The target is a DUF2730 family protein from Vibrio, possibly one domain of a longer chain, and the binder is a 93-residue minibinder built from three helices.

Target sequence: MAGNAVNWTYVAVATANAVIAVSGWVYASKTQDSRAKRQAKNSESGRLIDKVEELFDSLVEHINDDWDSDEAIRNSYQKRVAMISKLRFLMIKIHEVDSSLPSIDHDVLKDLRKLLTNDVKASNLVKNQTVARVISNSERLLTKYSKKFD

Starting binder sequence, the first template: SRRRRRRRRRILQQLQQIIAQLAQALLELVEALASGDDEAAEEEAERFNSILDRFFEVLLEGLDEFDDEDAQVVQAMLKIVRQISKNFRALFA

Predicted complex (target, then binder):
Amino acid sequence: MAGNAVNWTYVAVATANAVIAVSGWVYASKTQDSRAKRQAKNSESGRLIDKVEELFDSLVEHINDDWDSDEAIRNSYQKRVAMISKLRFLMIKIHEVDSSLPSIDHDVLKDLRKLLTNDVKASNLVKNQTVARVISNSERLLTKYSKKFD
Amino acid sequence: SRRRRRRRRRILQQLQQIIAQLAQALLELVEALASGDDEAAEEEAERFNSILDRFFEVLLEGLDEFDDEDAQVVQAMLKIVRQISKNFRALFA
């Protein structure tokens, strides 16, 4: 079991590194053109969406850093409440700036509140499961903000 | 149990296959964008998002089945998927 999981994981990591390298190169080339187009578009909604992505990144780093003990989890409760509140605020502002973008995603907020404000015991298994669910919500929400190709 | 272990192995194999499909879809999207083929780019972006949704559907279905060792493997997969997703979104930022 463990040997097979390590082997296929190694192949997946190697494949992803190749994709990341290629994507980085094309991204750098396209970023010159895309940044000019992005700056010509409504930059306020884009800036707010960037803040949503940054907030999810911060939340994942918080879980990875502070879920080593029940005390650390308890001591950072208000930080997580503030992050969820900031996310809700950003969702509202994004829709106010551009009504074609979705309004508050109540399912994402509900899932995050359950994951991050319930009694949680420190363990690597629970930490890893929590990170997976947070990333799933992040990708689902950010995909909704990804607009057309133009 | 043996039944549970077979299910975990199947799920991990599915996740590996889906990661490969995700990487391929990103490469095809990058090629379409580089060639200026906007219609192909739209198709590959929709395909990428569908594959990403499937990855998380399969992951979340199996999440309660994983032991600590499997969870470590899954975390490595999530780092890869997250980086691929960030690269995808950066193409449209």

Structures and outcomes alike are computed, not measured: each effect below rests on how a structure prediction model rates the interface.

## Design 1: E69L

Problem: Binder residue Glu69 is on helix 3. What happens when E69L replaces its charged side chain with an apolar one of similar size?

Solution: The substitution is strongly disfavored by the calculation, and the template is kept. In the template, Glu69 lies against target Ala2. With Leu69 the model finds no placement it can trust, so there are no new contacts to read. Ala2 is small and apolar and should tolerate leucine, so this contact alone does not explain the loss.

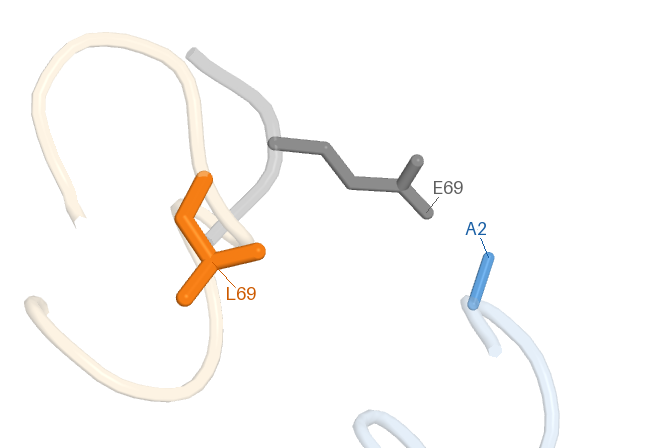
E69L laid onto the earlier design's pose, with the old side chain in gray, the new one in orange and target Ala2 in blue. In every panel, a dashed line is a polar contact in that particular model; only those that persist from model to model count as bonds in the text.

## Design 2: R5P + L59M

Problem: R5P changes helix 1 of the binder and L59M changes helix 2. How does the pair compare with the template?

Solution: It comes out far behind in the prediction, so the template is unchanged. Arg5 has no steady contact with the target, and Leu59 only grazes target Ala132. Neither new residue can be placed reliably. Proline tends to disrupt helices, which may matter here, but the two substitutions were not separated.

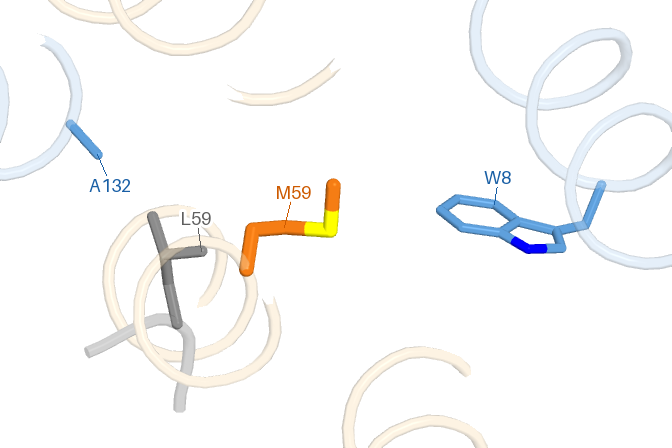
L59M laid onto the earlier design's pose, with target Trp8 and Ala132.

## Design 3: D68F + Q72E

Problem: Both substitutions are on binder helix 3. D68F swaps a small acid for a large aromatic ring, and Q72E turns a neutral side chain into an acidic one. Is the result better?

Solution: No; the calculation disfavors it heavily, and work continues from the same template. Asp68 has a slight contact with target Leu125, and Gln72 a slight one with target Asn128. The predicted complex with both changes is too uncertain to show what replaces them. A bulky ring at 68 may suit these polar surroundings poorly, but the blame cannot be divided.

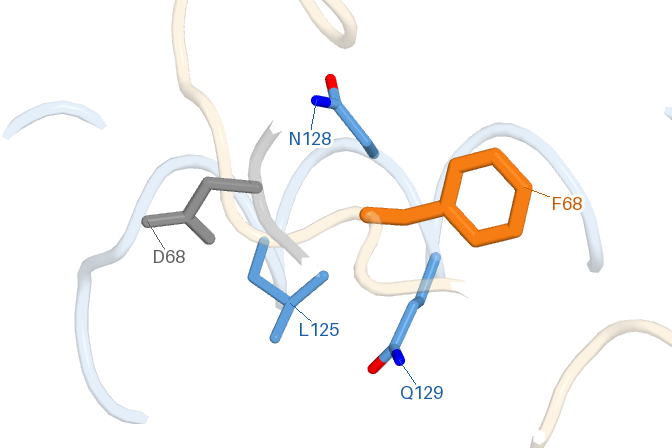
D68F laid onto the earlier design's pose, with target Leu125, Asn128 and Gln129.

## Design 4: L63Y + R82H

Problem: L63Y puts a larger, more polar side chain on binder helix 2, while R82H shortens a basic one on helix 3. What does the pair do?

Solution: It falls far behind the template, which remains in use. Leu63 rests against target Gln129, Ala132 and Arg133, and its backbone hydrogen-bonds to Gln129. Arg82 forms a salt bridge with target Asp57 and touches Ile135. Histidine is shorter and less reliably charged than arginine, so a weaker pairing with Asp57 is plausible. With no dependable pose for the variant, neither substitution can be singled out.

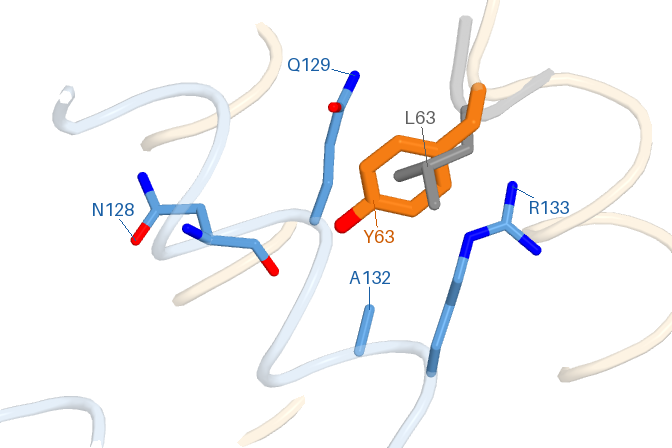
L63Y laid onto the earlier design's pose, with target Asn128, Gln129, Ala132 and Arg133.

## Design 5: R5Q + L12H

Problem: Both changes are on binder helix 1. R5Q removes a positive charge, and L12H replaces an apolar side chain with a polar ring. Does the prediction improve?

Solution: The pair is disfavored by the calculation, plainly though less severely than the designs before it, and is not carried forward. Neither Arg5 nor Leu12 has a steady contact with the target, and the new side chains have no trustworthy placement. The contacts therefore leave this result unexplained.

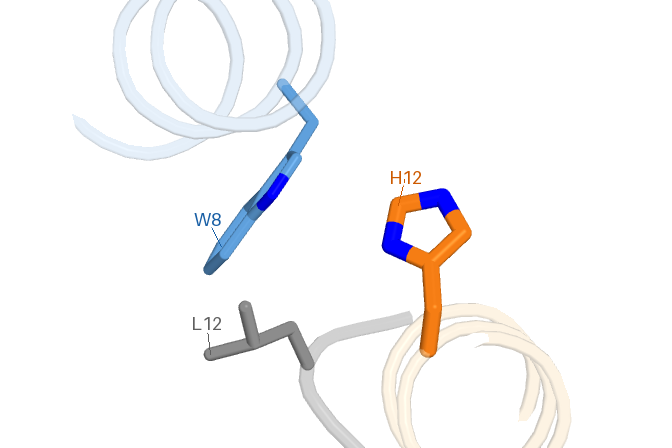
L12H laid onto the earlier design's pose, with target Trp8.

## Design 6: F66L + S85K

Problem: F66L trims an aromatic side chain in the loop between binder helices 2 and 3. S85K puts a long, positive side chain on helix 3. Which way does the design move?

Solution: It moves behind the template, by a plain margin, and the template stays. Phe66 makes only a marginal contact with target Leu125, whereas Ser85 hydrogen-bonds to target Glu139. Lysine could in principle pair with that acid, so charge does not account for the loss. The variant's pose is unreliable, and the two effects remain entangled.

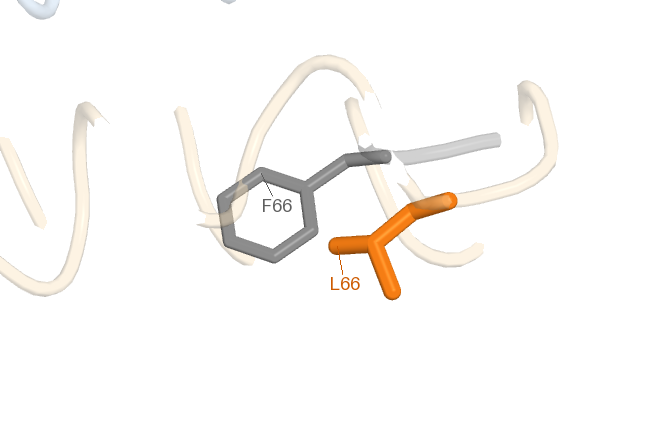
F66L laid onto the earlier design's pose, with no target residue close enough to be drawn.

## Design 7: A34Q

Problem: A34Q gives binder helix 1 a longer, polar side chain in place of a methyl group. Is it worth having?

Solution: Yes, the substitution is favored by the calculation and becomes part of the template. Ala34 has no steady contact with the target, while Gln34 lies against target Trp25. Elsewhere, binder Lys86 gains a salt bridge with target Glu53. The likely reason is size: glutamine reaches a surface that alanine cannot.

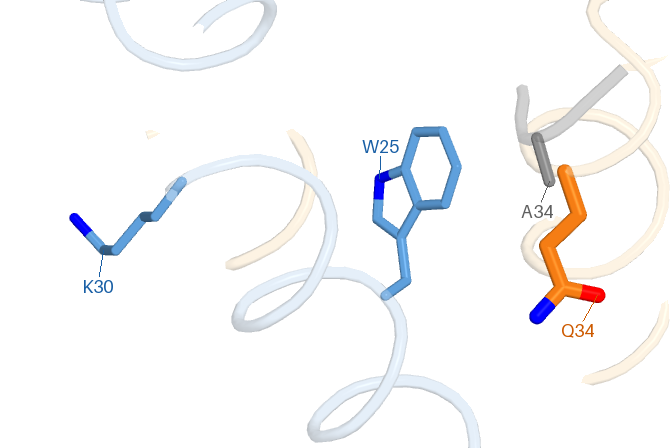
A34Q, with target Trp25 and Lys30.

## Design 8: L26P + K86M

Problem: Starting from the template with Gln34, L26P changes binder helix 1 and K86M removes a charge from helix 3. What follows?

Solution: The pair comes out far behind in the prediction and is dropped. Leu26 sits against target Ala18 and Val22, and Lys86 forms salt bridges with target Glu53 and Asp57. Methionine carries no charge and cannot keep those salt bridges, while proline is a poor fit inside a helix. Either could contribute, but the variant has no dependable pose and the pair was not split.

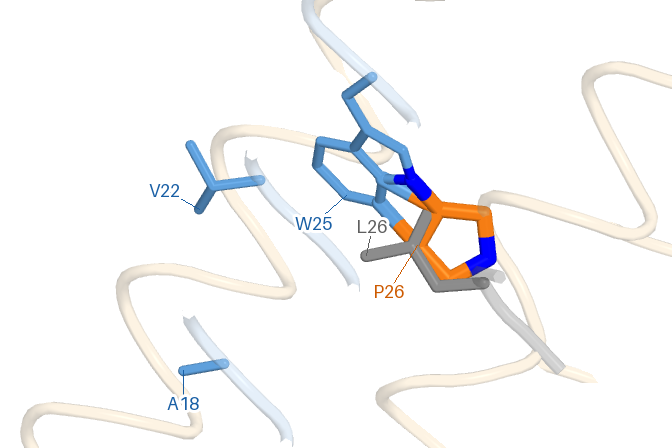
L26P, with target Ala18, Val22 and Trp25.

## Design 9: L63Y

Problem: Tyrosine at position 63 now comes alone, with Arg82 intact. How does it fare?

Solution: It is strongly disfavored by the calculation, so Leu63 is retained. Here the new contacts are visible. Tyr63 still touches target Gln129 but loses Ala132 and Arg133, as well as the backbone hydrogen bond to Gln129. Binder Asp64 also loses its salt bridge with Arg133, and Gln75 its contact with Asn128. The larger, more polar ring probably does not fit where leucine did.

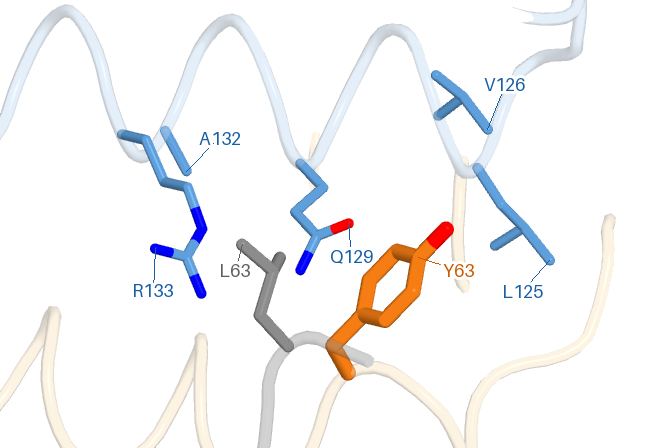
L63Y, with target Leu125, Val126, Gln129, Ala132 and Arg133.

## Design 10: D68E

Problem: D68E keeps the negative charge at the start of binder helix 3 but lengthens the side chain. Does the extra length matter?

Solution: The design comes out ahead in the prediction and becomes the template. Asp68 only brushes target Leu125, whereas Glu68 reaches target Asn124, touching it and forming a hydrogen bond. At the far end of the binder, the backbone of Ala93 gains a hydrogen bond to target Gln39. Added reach toward a polar partner is the simplest explanation.

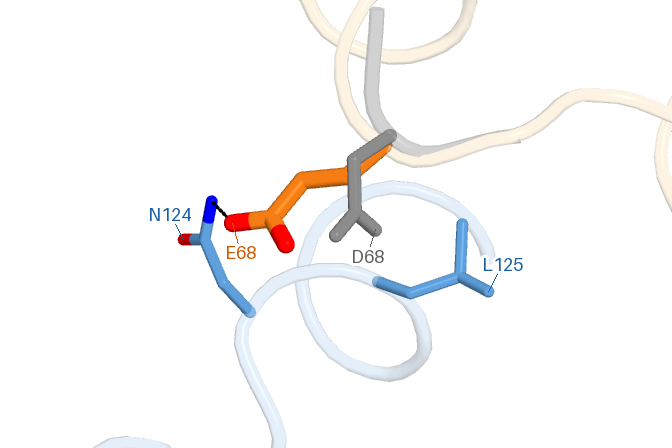
D68E, with target Asn124 and Leu125.

## Design 11: A71E

Problem: With Glu68 in place, A71E adds a second acid nearby on binder helix 3. Is another long, charged side chain useful here?

Solution: No, it falls far behind, and Ala71 stays. Alanine lightly touches target Leu125 and Asn128; Glu71 presses on Asn128 alone. The new hydrogen bond from Glu68 to Asn124 disappears, as do the Asp64 salt bridge with Arg133 and a hydrogen bond from Arg9 to the target backbone at Gly3. A larger, charged side chain probably disturbs a spot suited to a small one.

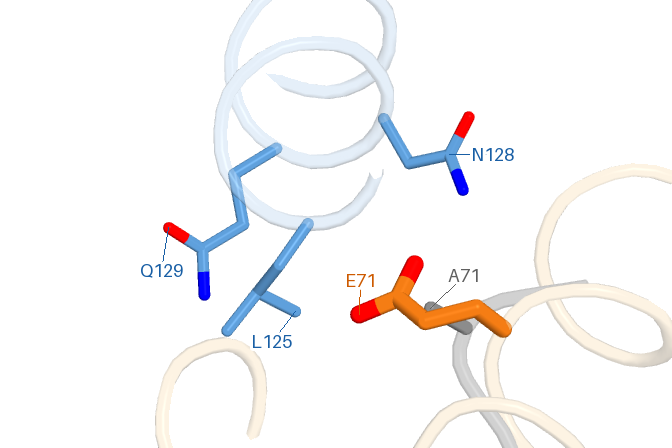
A71E, with target Leu125, Asn128 and Gln129.

## Design 12: L63E + V73F

Problem: L63E places an acid on binder helix 2, near a basic target residue, and V73F enlarges an apolar side chain on helix 3. Does the combination help?

Solution: The calculation disfavors it heavily, and the template holds. Glu63 does gain a salt bridge with target Arg133 and keeps Gln129, but it gives up Ala132. Phe73 still rests on target Trp8, as Val73 does. On the binder's first helix, Arg9 and Gln13 lose contact with target Ala5. The salt bridge evidently does not rescue the design, though the cost of each substitution is unknown.

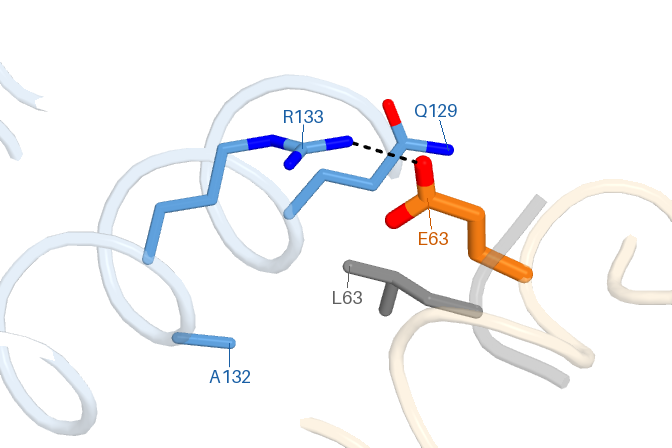
L63E, with target Gln129, Ala132 and Arg133.

## Design 13: L63A

Problem: L63A keeps position 63 apolar but makes it much smaller. Is that enough?

Solution: It is not; the substitution comes out far behind and Leu63 remains. Leucine touches target Gln129, Ala132 and Arg133, and alanine is probably too small to fill the same space. The variant's pose is too uncertain to confirm this directly.

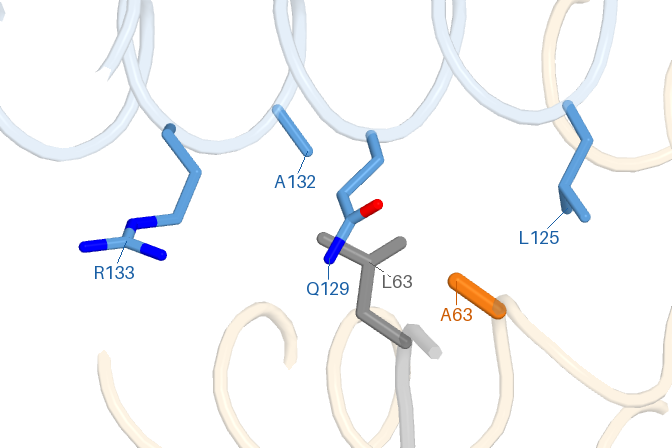
L63A, with target Leu125, Gln129, Ala132 and Arg133.

## Design 14: L63Y

Problem: The template has gained Glu68 since tyrosine was last placed at 63. Does L63Y behave differently now?

Solution: Again it is strongly disfavored by the calculation, and the template is unchanged. Tyr63 hydrogen-bonds to the target backbone at Asn128 and touches Gln129, but Ala132 and Arg133 are lost. So are the Asp64 salt bridge with Arg133 and the Ala93 backbone hydrogen bond to Gln39. One new polar contact does not seem to repay the lost packing.

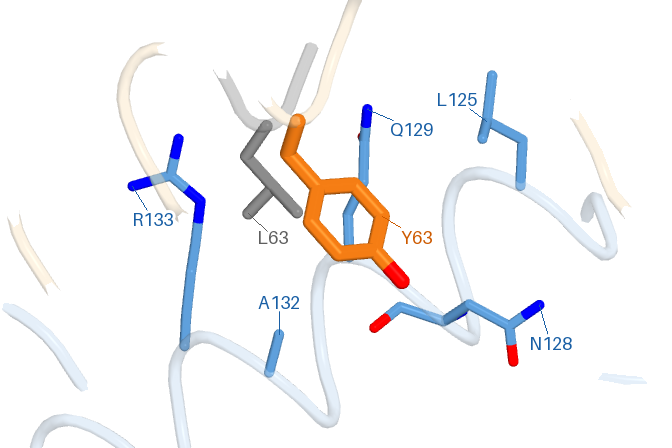
L63Y, with target Leu125, Asn128, Gln129, Ala132 and Arg133.

## Design 15: A45V + L63Y

Problem: Both substitutions are on binder helix 2: A45V adds a little apolar bulk, and L63Y adds the aromatic ring. Does the partner change the result?

Solution: The pair remains far behind the template and is set aside. Ala45 has no steady target contact, and the variant yields no reliable pose. Tyr63 is costly by itself, so it probably weighs here too; the effect of Val45 cannot be read.

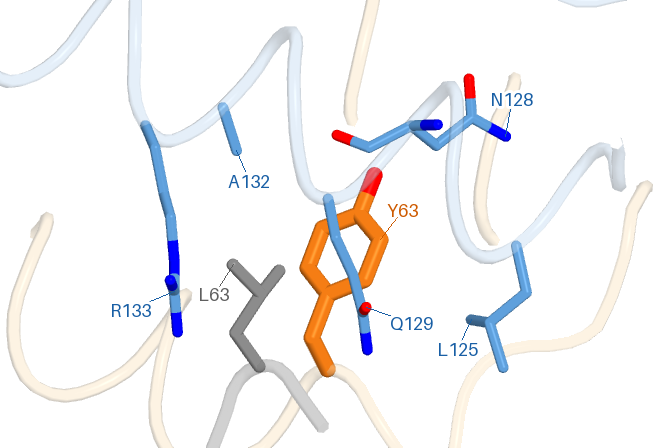
L63Y, with target Leu125, Asn128, Gln129, Ala132 and Arg133.

## Design 16: A20L + E42Q

Problem: A20L enlarges an apolar side chain on binder helix 1, and E42Q neutralizes an acid on helix 2. How do they do together?

Solution: The pair is favored by the calculation and enters the template. Ala20 touches target Tyr10; Leu20 reaches both Tyr10 and Val11. Glu42 barely meets target Phe149, while Gln42 contacts Lys148 and hydrogen-bonds to the Phe149 backbone. Arg82 exchanges its contact with Ile135 for a hydrogen bond to Ser138. Greater apolar reach at 20 is a plausible benefit, but the credit is shared.

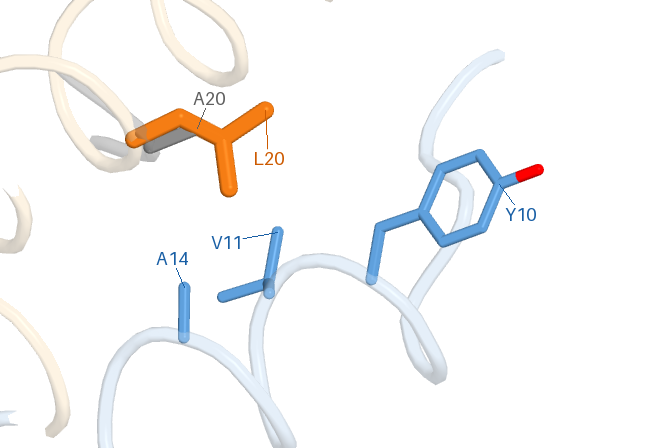
A20L, with target Tyr10, Val11 and Ala14.

## Design 17: F88K

Problem: F88K replaces an aromatic side chain on binder helix 3 with a long, basic one. Does the interface notice?

Solution: Hardly: the design comes out level with the template, which is kept. Phe88 and Lys88 alike have only a faint contact with target Ser146. Gln42 loses Lys148 and Phe92 loses Lys147, yet the prediction shows no clear cost. Position 88 probably contributes little.

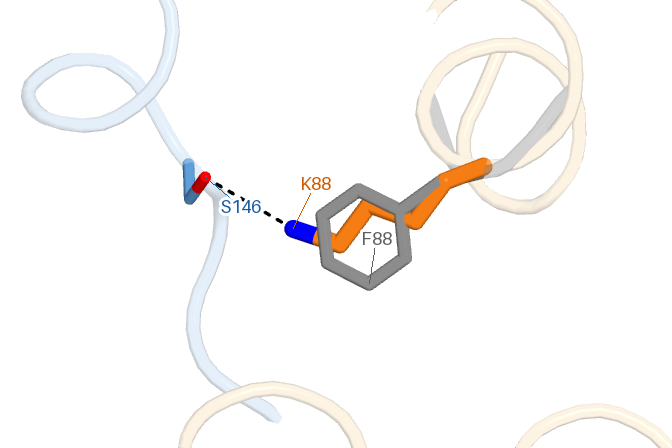
F88K, with target Ser146.

## The final design

The best design carries A20L + A34Q + E42Q + D68E, and comes out far ahead of the starting binder in the prediction.

Final binder sequence: SRRRRRRRRRILQQLQQIILQLAQALLELVEALQSGDDEAAQEEAERFNSILDRFFEVLLEGLDEFDEEDAQVVQAMLKIVRQISKNFRALFA

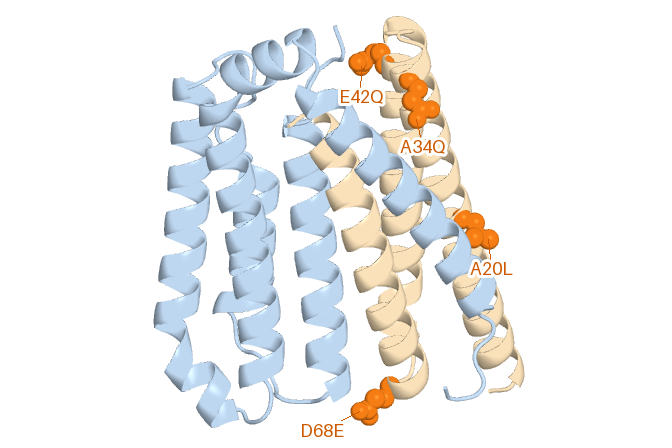
The whole final complex, with the target in pale blue, the binder in pale orange and the side chains that differ from the start as orange spheres.

## What this target wants from a binder

The predictions favor an apolar face on binder helices 1 and 3 against the target's Trp8, Val11, Ala18, Val22 and Trp25. Leu20, Leu26, Val73 and Leu91 belong to it. Position 34 favors a side chain long enough to reach Trp25, as glutamine does.

Position 63 is the most thoroughly tested. It favors leucine against Gln129, Ala132 and Arg133; tyrosine and alanine each fail alone, and glutamate fails alongside V73F. Nearby, position 68 favors glutamate, which reaches Asn124, while position 71 is better left small.

The target's acids, Glu53, Asp57 and Glu139, face binder Arg82, Lys86 and Arg89. Keeping those basic side chains is sensible, although 82 and 86 were changed only in pairs and 89 never. Gln42 looks useful near Phe149, with the same reservation. Glu69 is best kept, for reasons the contacts do not show, and position 88 appears tolerant.

What to avoid, on these predictions, is exchanging well-packed apolar contact for a single new polar one, or adding bulk and charge where a small residue already fits.